A lone tryptophan, with a phenylalanine beside it, marks this site on the ribonuclease VapC from the archaeal TACK group. The starting design was a 63-residue minibinder. Every structure and every effect on binding below came from computational prediction, so each is a reasonable guess and none is a measurement.

Target sequence: MAGKEKIVVDASVVTKWFSLEEDSAEALQYKESHVEGGVELIAPALLLYEVANALNYKPDFTEEDLKESMRALEDLSISIKLPTKDIMERAIIIARKYGISIYDSSYIALAESLNARMVTSDKRLLEKMGDHPLVHLLGNPKKNPAERQ

Starting design: MEKEKVKEAAELYLKDFESSKTKKSKKISAIGYRRYRGKSGYTDEEIKGIEKYMEEELKKAKK

Folding the sequences together gives this model.
């Protein structure tokens, strides 16, 4: 019955492994848990292009820094998924329902197909997704439900 | 202060390097550390020592 949790992560989380941003410490915990076998990190193949593009725009990120970062990311062996027909059709439905891009909805469609949570640091995406049960914010401290007041 | 943020960044990645158990995870942390080390307020001697430490730990770490 028990297996390790599958978690879909997006570029907003993964870029924090290489460049300091808000909640980088929390993002790094997902990296370490994956490597230690505590969780399985999963993403669409799109992740690789989105991370490269995000880092390409960072100040002081040299060409060699970018190449080294992408090699290290690929060595981490995140489970990369190609879209299937069913996942693509679901991504289209989600994108139109919530008013988000296909790029964003692809992560959510993958998470739905796996019944896995999707973790993002993109607050605008989270707000557009509303009460979607699988979309979670990185670094959200849910230590005690009573603290929600 | 920008200097305090850079020092915190370097320390964050060094701490992650220290706690990481595998070579592949330590390599990611090392990239993060190296990005900020020169602006962090570490002395040249400290940087040299930290980088020697990191090289030795990468050789010892499991894949």
């Amino acid at each position: 019955m028990a297996g390790k949790e599958k978690i879909v992560v997006d570029a907003s989380v993964v870029t924090k492994w290489f460049s300091l941003e808000e909640d980088s410490a929390e993002a790094l915990q997902y990296k370490e848990s994956h490597v230690e076998g505590g969780v399985e990190l999963i993403a669409p193949a799109l992740l690789l292009y989105e991370v490269a593009n995000a880092l390409n725009y960072k100040p002081d990120f040299t060409e060699e820094d970018l190449k080294e970062s992408m090699r290290a990311l690929e060595d981490l062996s995140i489970s990369i998924k190609l879209p299937t027909k069913d996942i693509m059709e679901r991504a289209i439905i989600i994108a139109r329902k919530y008013g988000i891009s296909i790029y964003d909805s692809s992560y959510i469609a993958l998470a739905e197909s796996l019944n896995a949570r999707m973790v993002t640091s993109d607050k605008r995406l989270l707000e557009k997704m509303g009460d979607h049960p699988l979309v979670h914010l990185l670094g959200n401290p849910k230590k005690n439900p009573a603290e929600r007041q | 202060m920008e200097k305090e943020k850079v020092k915190e960044a370097a320390e964050l990645y060094l701490k992650d390097f220290e706690s990481s158990k595998t070579k592949k995870s330590k390599k990611i942390s090392a990239i993060g550390y190296r990005r900020y080390r020169g602006k962090s307020g570490y002395t040249d001697e400290e940087i040299k020592g930290i980088e020697k430490y990191m090289e030795e730990e990468l050789k010892k770490a499991k894949k």

The binder's first helix lay along the target's Leu20 and Leu28. Its second helix placed Ile28 against the target's Trp17 and Phe18, then ran toward the acidic Asp60 and Glu68. Each round altered the current lead, meaning the best design up to that point.

## Round 1: G32A

Engineered into the starting design, G32A was predicted to tighten binding. Gly32, in the binder's second helix, had only grazed the target's Phe18, whereas alanine rested against it. The added methyl group probably filled a small gap, and alanine also favors a helix more than glycine does. This variant became the current lead.

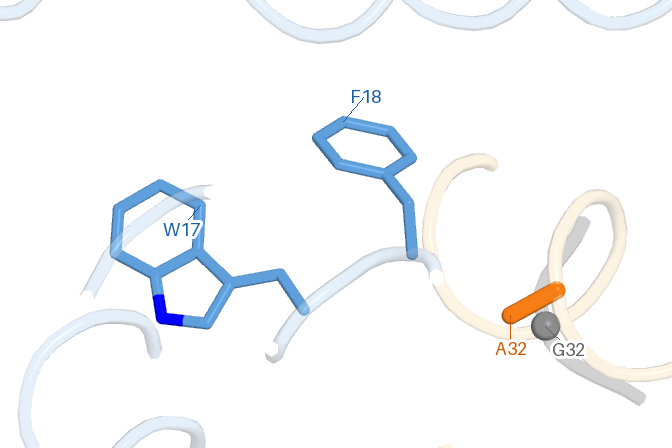
G32A beside the target's Trp17 and Phe18, with the old side chain in gray, the new one in orange and target residues in blue. In every panel, a dashed line is a polar contact in that particular model; only those that persist from model to model count as bonds in the text.

## Round 2: I31K and R35Y

The verdict on I31K with R35Y was a predicted destabilization of binding. In the second helix, Lys31 added salt bridges to the target's Asp65 and Glu68, but the binder's Arg34 lost its own to Glu68. Tyr35 kept contact with the target's Phe61 while giving up arginine's salt bridge to Asp60 and hydrogen bond to the Phe18 backbone. The new charge pairs may only have replaced old ones, and neither substitution could be blamed alone.

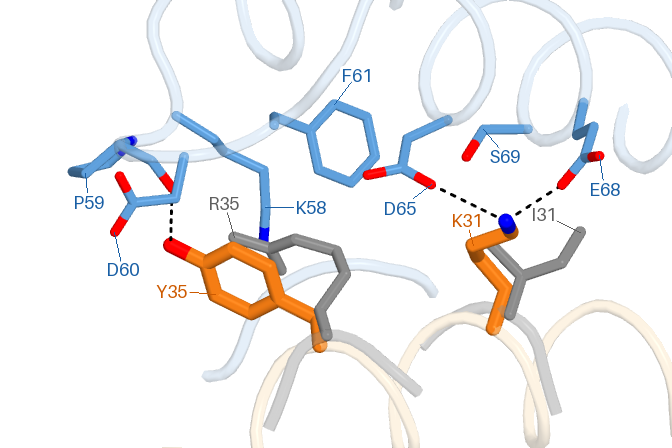
I31K and R35Y with the target's Asp60, Phe61, Asp65 and Glu68.

## Round 3: S29A and A32G

Benchmarked against the current lead, the variant with S29A and A32G ranked far lower for predicted binding. Gly32 withdrew from the target's Phe18, undoing round 1, and Ala29 lost serine's faint contact with the target's Lys31. The missing methyl group probably mattered, though the size of the drop suggested a cost from S29A too.

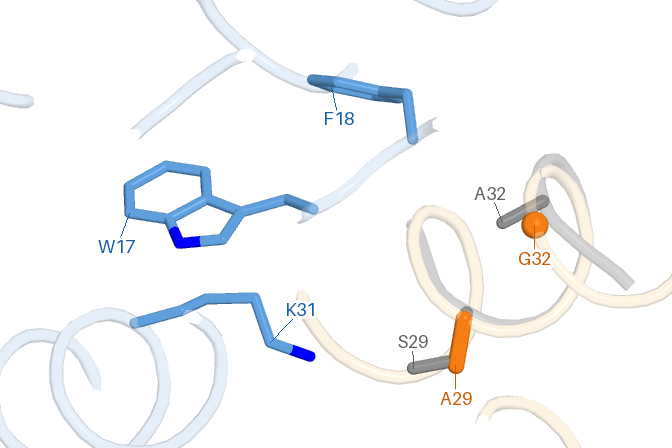
S29A and A32G near the target's Trp17, Phe18 and Lys31.

## Round 4: D16Q

After D16Q, the modelled interface was plausibly less stable. Asp16, in the binder's first helix, had touched the target's Leu28 and formed a salt bridge with its Lys31. Neutral glutamine kept only the leucine contact. The salt bridge was apparently worth more than any relief from moving a negative charge away from the target's Glu32.

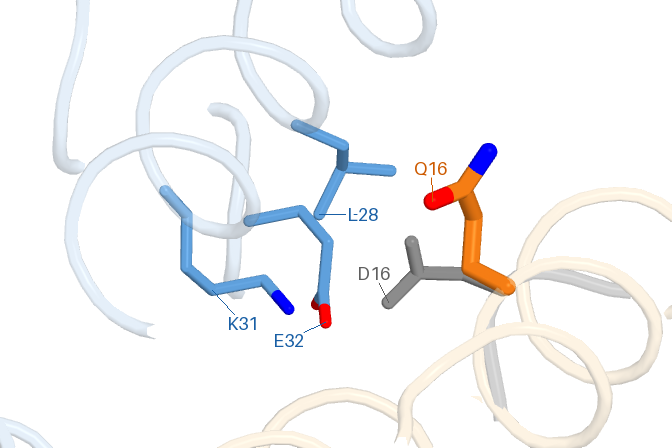
D16Q with the target's Leu28, Lys31 and Glu32.

## Round 5: I28V and R35Q

Introduced together, I28V and R35Q were predicted to preserve binding. The binder's shorter Val28 no longer reached the target's Ala72 but still met Trp17, Phe18, Lys31 and Leu76. Gln35 retained only the contact with the target's Phe61. Arginine's polar contacts thus looked dispensable in this pairing, and the lead stayed unchanged.

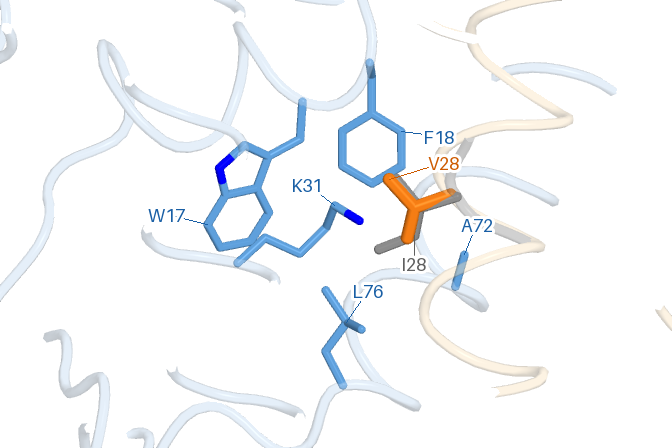
I28V among the target's Trp17, Phe18, Lys31, Ala72 and Leu76.

## Round 6: Y36M

Y36M was judged destabilizing for predicted binding. Tyr36, in the binder's second helix, had made hydrogen bonds to the target's Ser19 and the backbone of Leu20. Methionine lay against Leu20 but could not replace those bonds, suggesting that hydrophobic contact alone was too little at this loop.

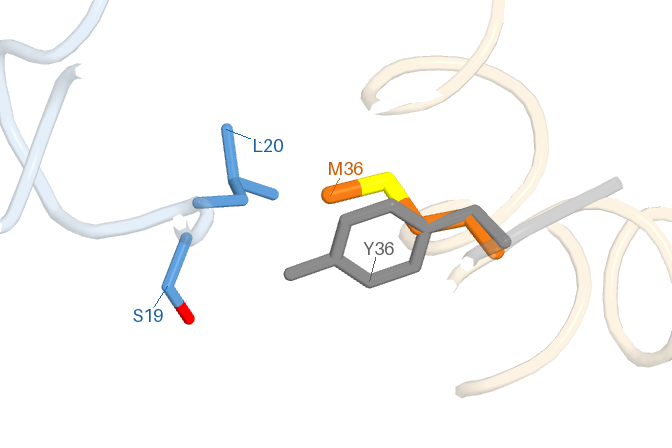
Y36M beside the target's Ser19 and Leu20.

## Round 7: S29P

Against the current lead, S29P ranked lower for predicted binding. Serine and proline both merely brushed the target's Lys31, so direct contact explained little. Proline lacks a backbone amide hydrogen and may have distorted the second helix, consistent with the binder's Ile28 losing touch with the target's Ala72.

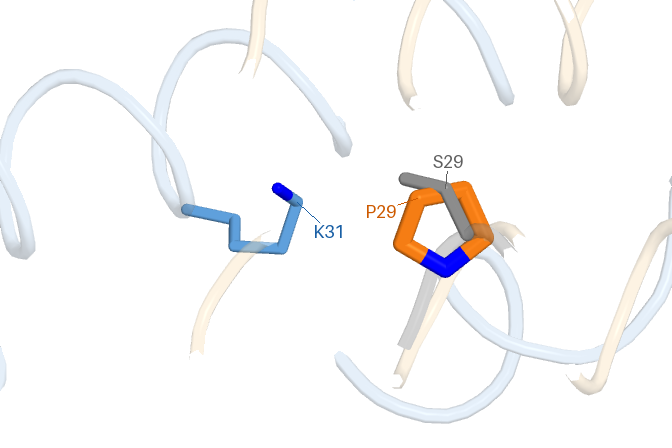
S29P near the target's Lys31.

## Round 8: A9G and I28V

With A9G and I28V, the modelled interface was plausibly as stable as before. Gly9, in the first helix, lost most of alanine's contact with the target's Leu20, and the binder's Val28 again fell short of the target's Ala72. Either both trims were harmless or their effects cancelled. Neither was carried forward from this round.

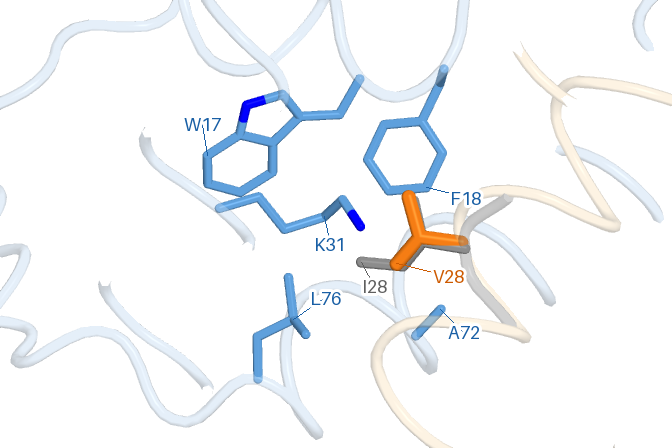
I28V with the target's Trp17, Phe18, Lys31, Ala72 and Leu76.

## Round 9: Y13T

Built into the current lead, Y13T was predicted to loosen binding. Tyr13 had extended from the first helix to the target's Trp17, Ser19, Leu20 and Leu28, hydrogen bonding to the backbone of Lys16, Ser19 and Leu20. Threonine reached only Leu20. Ring and hydrogen bonds disappeared together, so this round could not separate their contributions.

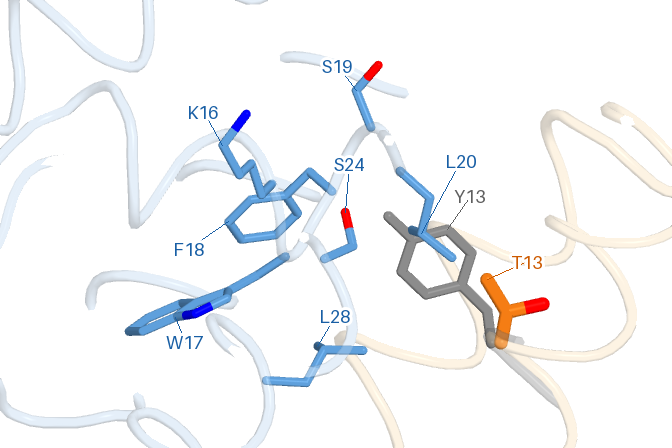
Y13T with the target's Lys16, Trp17, Ser19, Leu20 and Leu28.

## Round 10: V6A and A30M

The call on V6A with A30M was a predicted stabilization of binding. Neither position, one in each binder helix, touched the target consistently before or after, so contacts did not explain the gain. An effect on the binder's own fold was possible. Both substitutions entered the current lead.

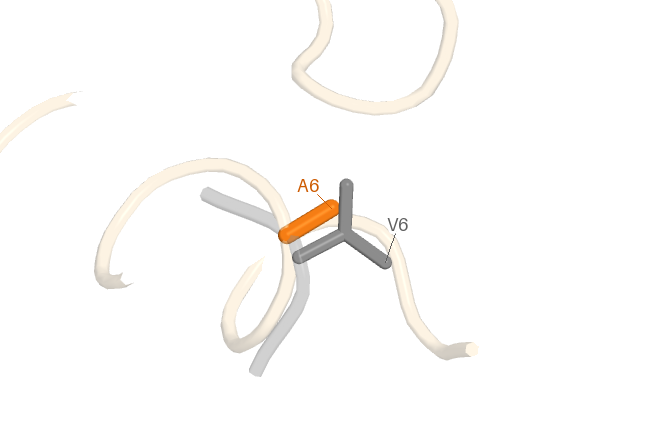
V6A, with no target residue close enough to be drawn.

## Round 11: Y13F

Compared with the new lead, Y13F ranked about equally for predicted binding. Phenylalanine lost the hydrogen bonds to the target's backbone but kept the contacts with its Trp17, Ser19, Leu20 and Leu28. Read alongside round 9, this suggested that the ring did most of the work. The lead kept its tyrosine.

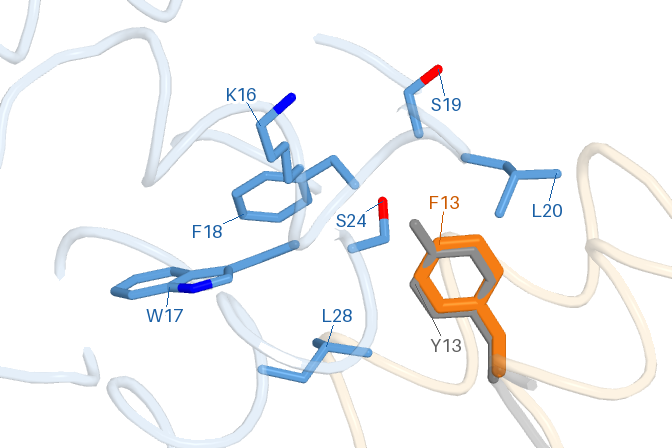
Y13F with the target's Lys16, Trp17, Ser19, Leu20 and Leu28.

## Round 12: D16W and S20H

After D16W and S20H, the modelled interface was plausibly much less stable. The binder's Trp16 spread over the target's Leu20, Ala25 and Leu28 but had no salt bridge to Lys31. The binder's Leu12 lost Ala25 and Leu28, perhaps crowded out by the indole. In the binder's loop, His20 hydrogen bonded to the target's Lys31, where serine had bonded to Glu32. The cost could not be divided between the substitutions.

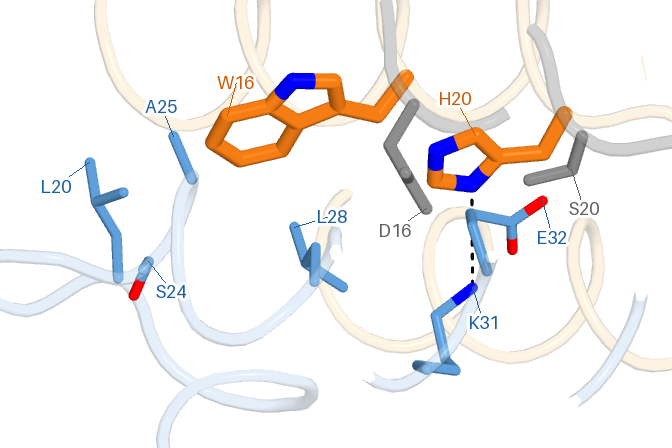
D16W and S20H with the target's Leu20, Ala25, Leu28, Lys31 and Glu32.

## Round 13: K21R

Placed in the current lead, K21R was predicted to leave binding about the same. Both side chains, in the loop between the binder's helices, only skirted the target's Glu32 and Glu36. Exchanging positive residues at such a loose contact probably changed little, and lysine was retained.

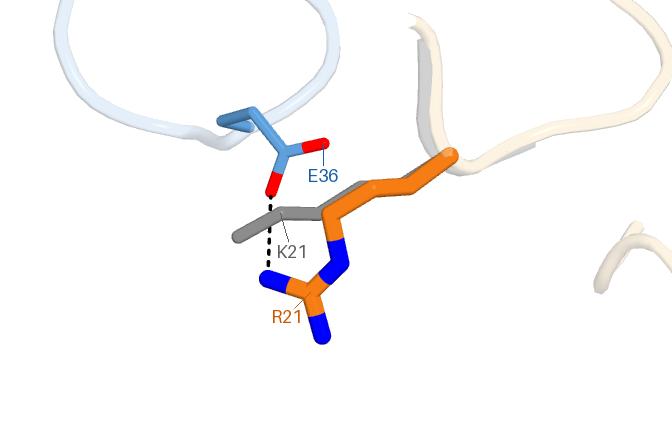
K21R near the target's Glu36.

## Round 14: I28R and S29E

I28R with S29E was rated strongly destabilizing for predicted binding. The variant could not be placed reliably on the target, so its contacts were unknown. The binder's Ile28 had occupied a largely hydrophobic patch around the target's Trp17, Phe18, Ala72 and Leu76. A long, charged arginine would probably suit it poorly, although Glu29 may have contributed.

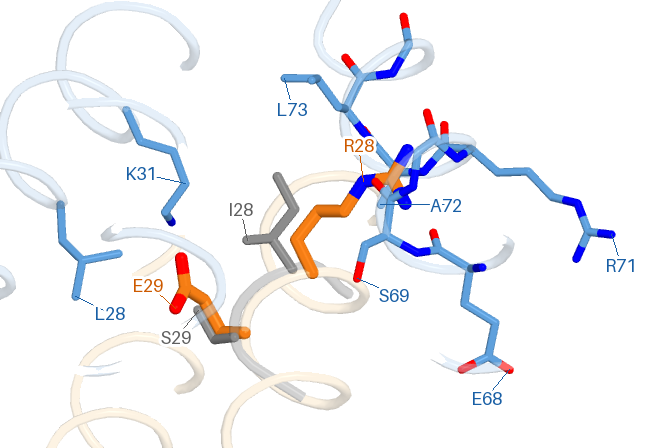
I28R and S29E, laid onto the earlier design's pose, near the target's Leu28, Lys31, Glu68 and Ala72.

## Round 15: D16N and S25I

Measured against the current lead in the model, D16N with S25I ranked far lower for predicted binding. Again no trustworthy pose emerged. The binder's Asp16 had paired with the target's Lys31, while Ser25, early in the second helix, had hydrogen bonded to the target's Lys31 and Glu32. Removing both the charge and the hydroxyl may have dismantled this polar network.

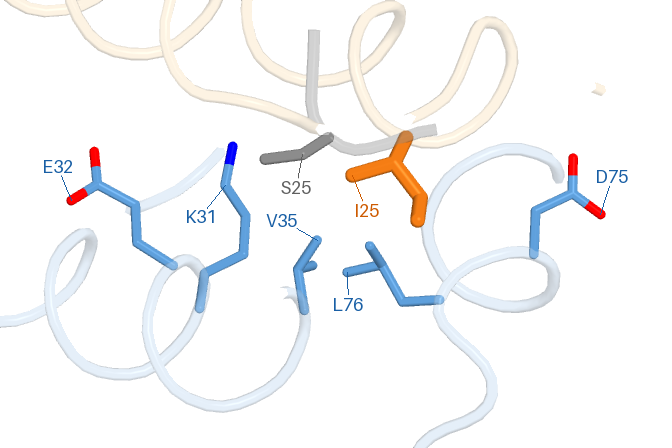
S25I with the target's Lys31, Glu32, Val35 and Leu76.

## Round 16: D16I

With D16I, the modelled interface was plausibly far less stable. Isoleucine lost the salt bridge and scarcely reached the target's Leu28 or Lys31, while the binder's Leu12 came away from the target's Ala25 and Leu28. The drop exceeded that for glutamine, suggesting that a branched, nonpolar side chain added a poor fit to the loss of charge.

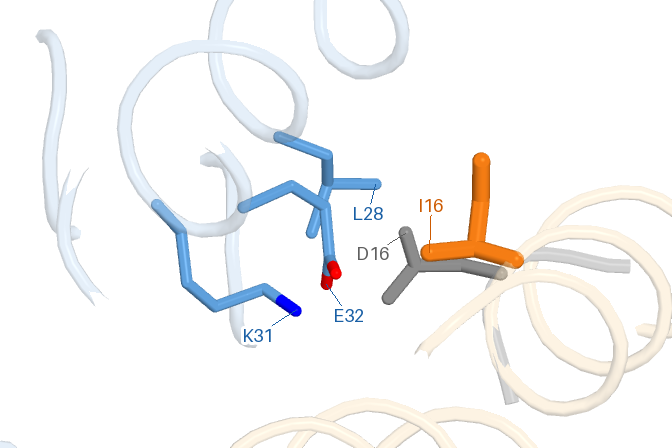
D16I with the target's Leu28, Lys31 and Glu32.

## Round 17: S25A and R35K

Made together, S25A and R35K were predicted to weaken binding. The binder's Ala25 kept the target's Val35 and a backbone hydrogen bond to Lys31, but lost the bond to Glu32. Lys35 gave up arginine's hydrogen bonds to the target's backbone and paired with Asp60, which the binder's Lys39 released. Since glutamine had been tolerated at position 35, the lost serine hydroxyl was the likelier cause, though it was not isolated.

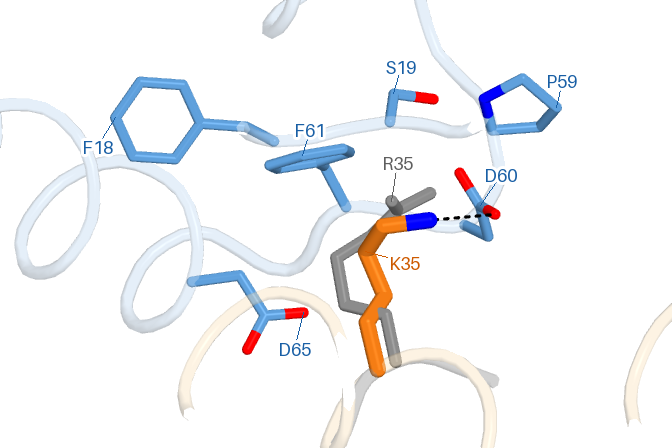
R35K with the target's Phe18, Pro59, Asp60, Phe61 and Asp65.

## Round 18: K39P

K39P came out neutral for predicted binding and was not kept. Proline, in the loop after the second helix, removed lysine's salt bridge to the target's Asp60. The binder's Arg35 took up that pairing, which may have compensated, and a loop generally accepts proline more readily than a helix does.

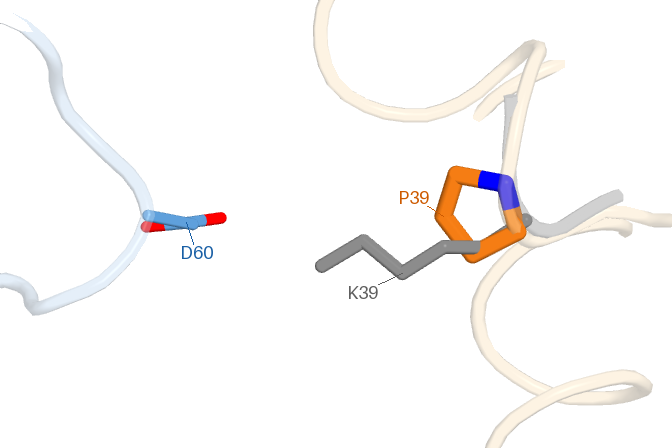
K39P near the target's Asp60.

## Round 19: A9G

Benchmarked against the current lead, A9G ranked higher for predicted binding. Glycine kept only a trace of alanine's contact with the target's Leu20. The binder's Met1 gained contact with the target's Asp60, while its Tyr36 and Lys39 lost their bonds to the target's Ser19 and Asp60, respectively. These shifts did not clearly explain the gain. A9G had been neutral in round 8, but there it accompanied I28V on an earlier lead. This time it was carried forward.

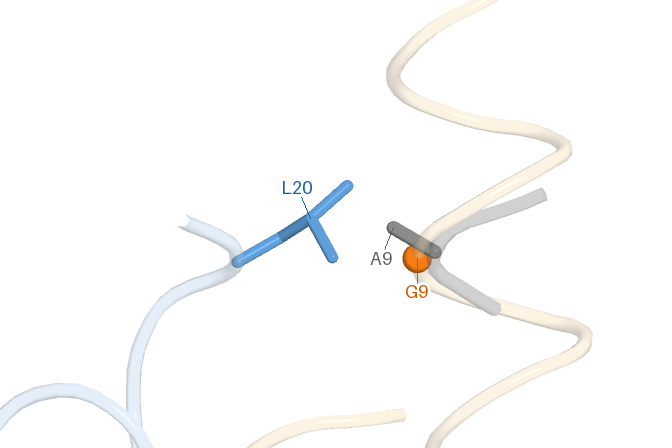
A9G beside the target's Leu20.

## What the target favored

The best design overall carried V6A, A9G, A30M and G32A. It ranked far above the start for predicted binding, with a confidently modelled interface.

Final design: MEKEKAKEGAELYLKDFESSKTKKSKKISMIAYRRYRGKSGYTDEEIKGIEKYMEEELKKAKK

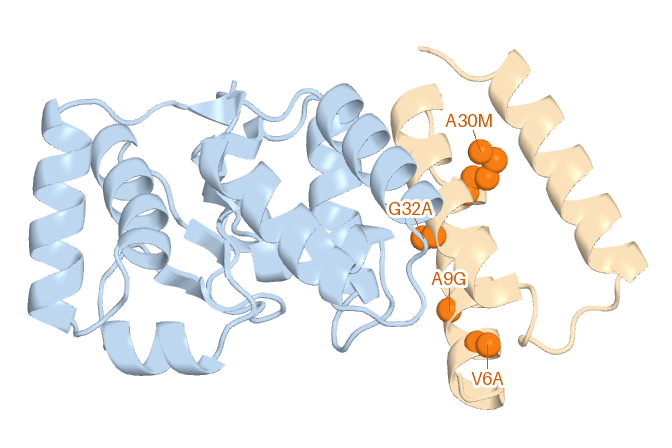
The final complex, with the target in pale blue, the binder in pale orange and side chains that differ from the start as orange spheres.

The predictions favored hydrophobic cover around the target's Trp17 and Phe18. On the binder, that meant an aromatic ring at position 13, isoleucine or possibly valine at 28, and alanine over glycine at 32. They also favored polar partners for the target's Lys31 and Glu32, above all the binder's Asp16, probably supported by Ser25. Tyrosine at binder position 36, bonded to the target's Leu20 backbone, was preferred to methionine.

Binder positions 21 and 39 were more forgiving, and 35 accepted glutamine in one pairing. Glycine at 9 and the combination of Ala6 and Met30 were favored without a clear structural reason. The predictions argued against removing the charge or adding hydrophobic bulk at 16, losing the ring at 13, placing proline at 29, and introducing charged residues together at 28 and 29.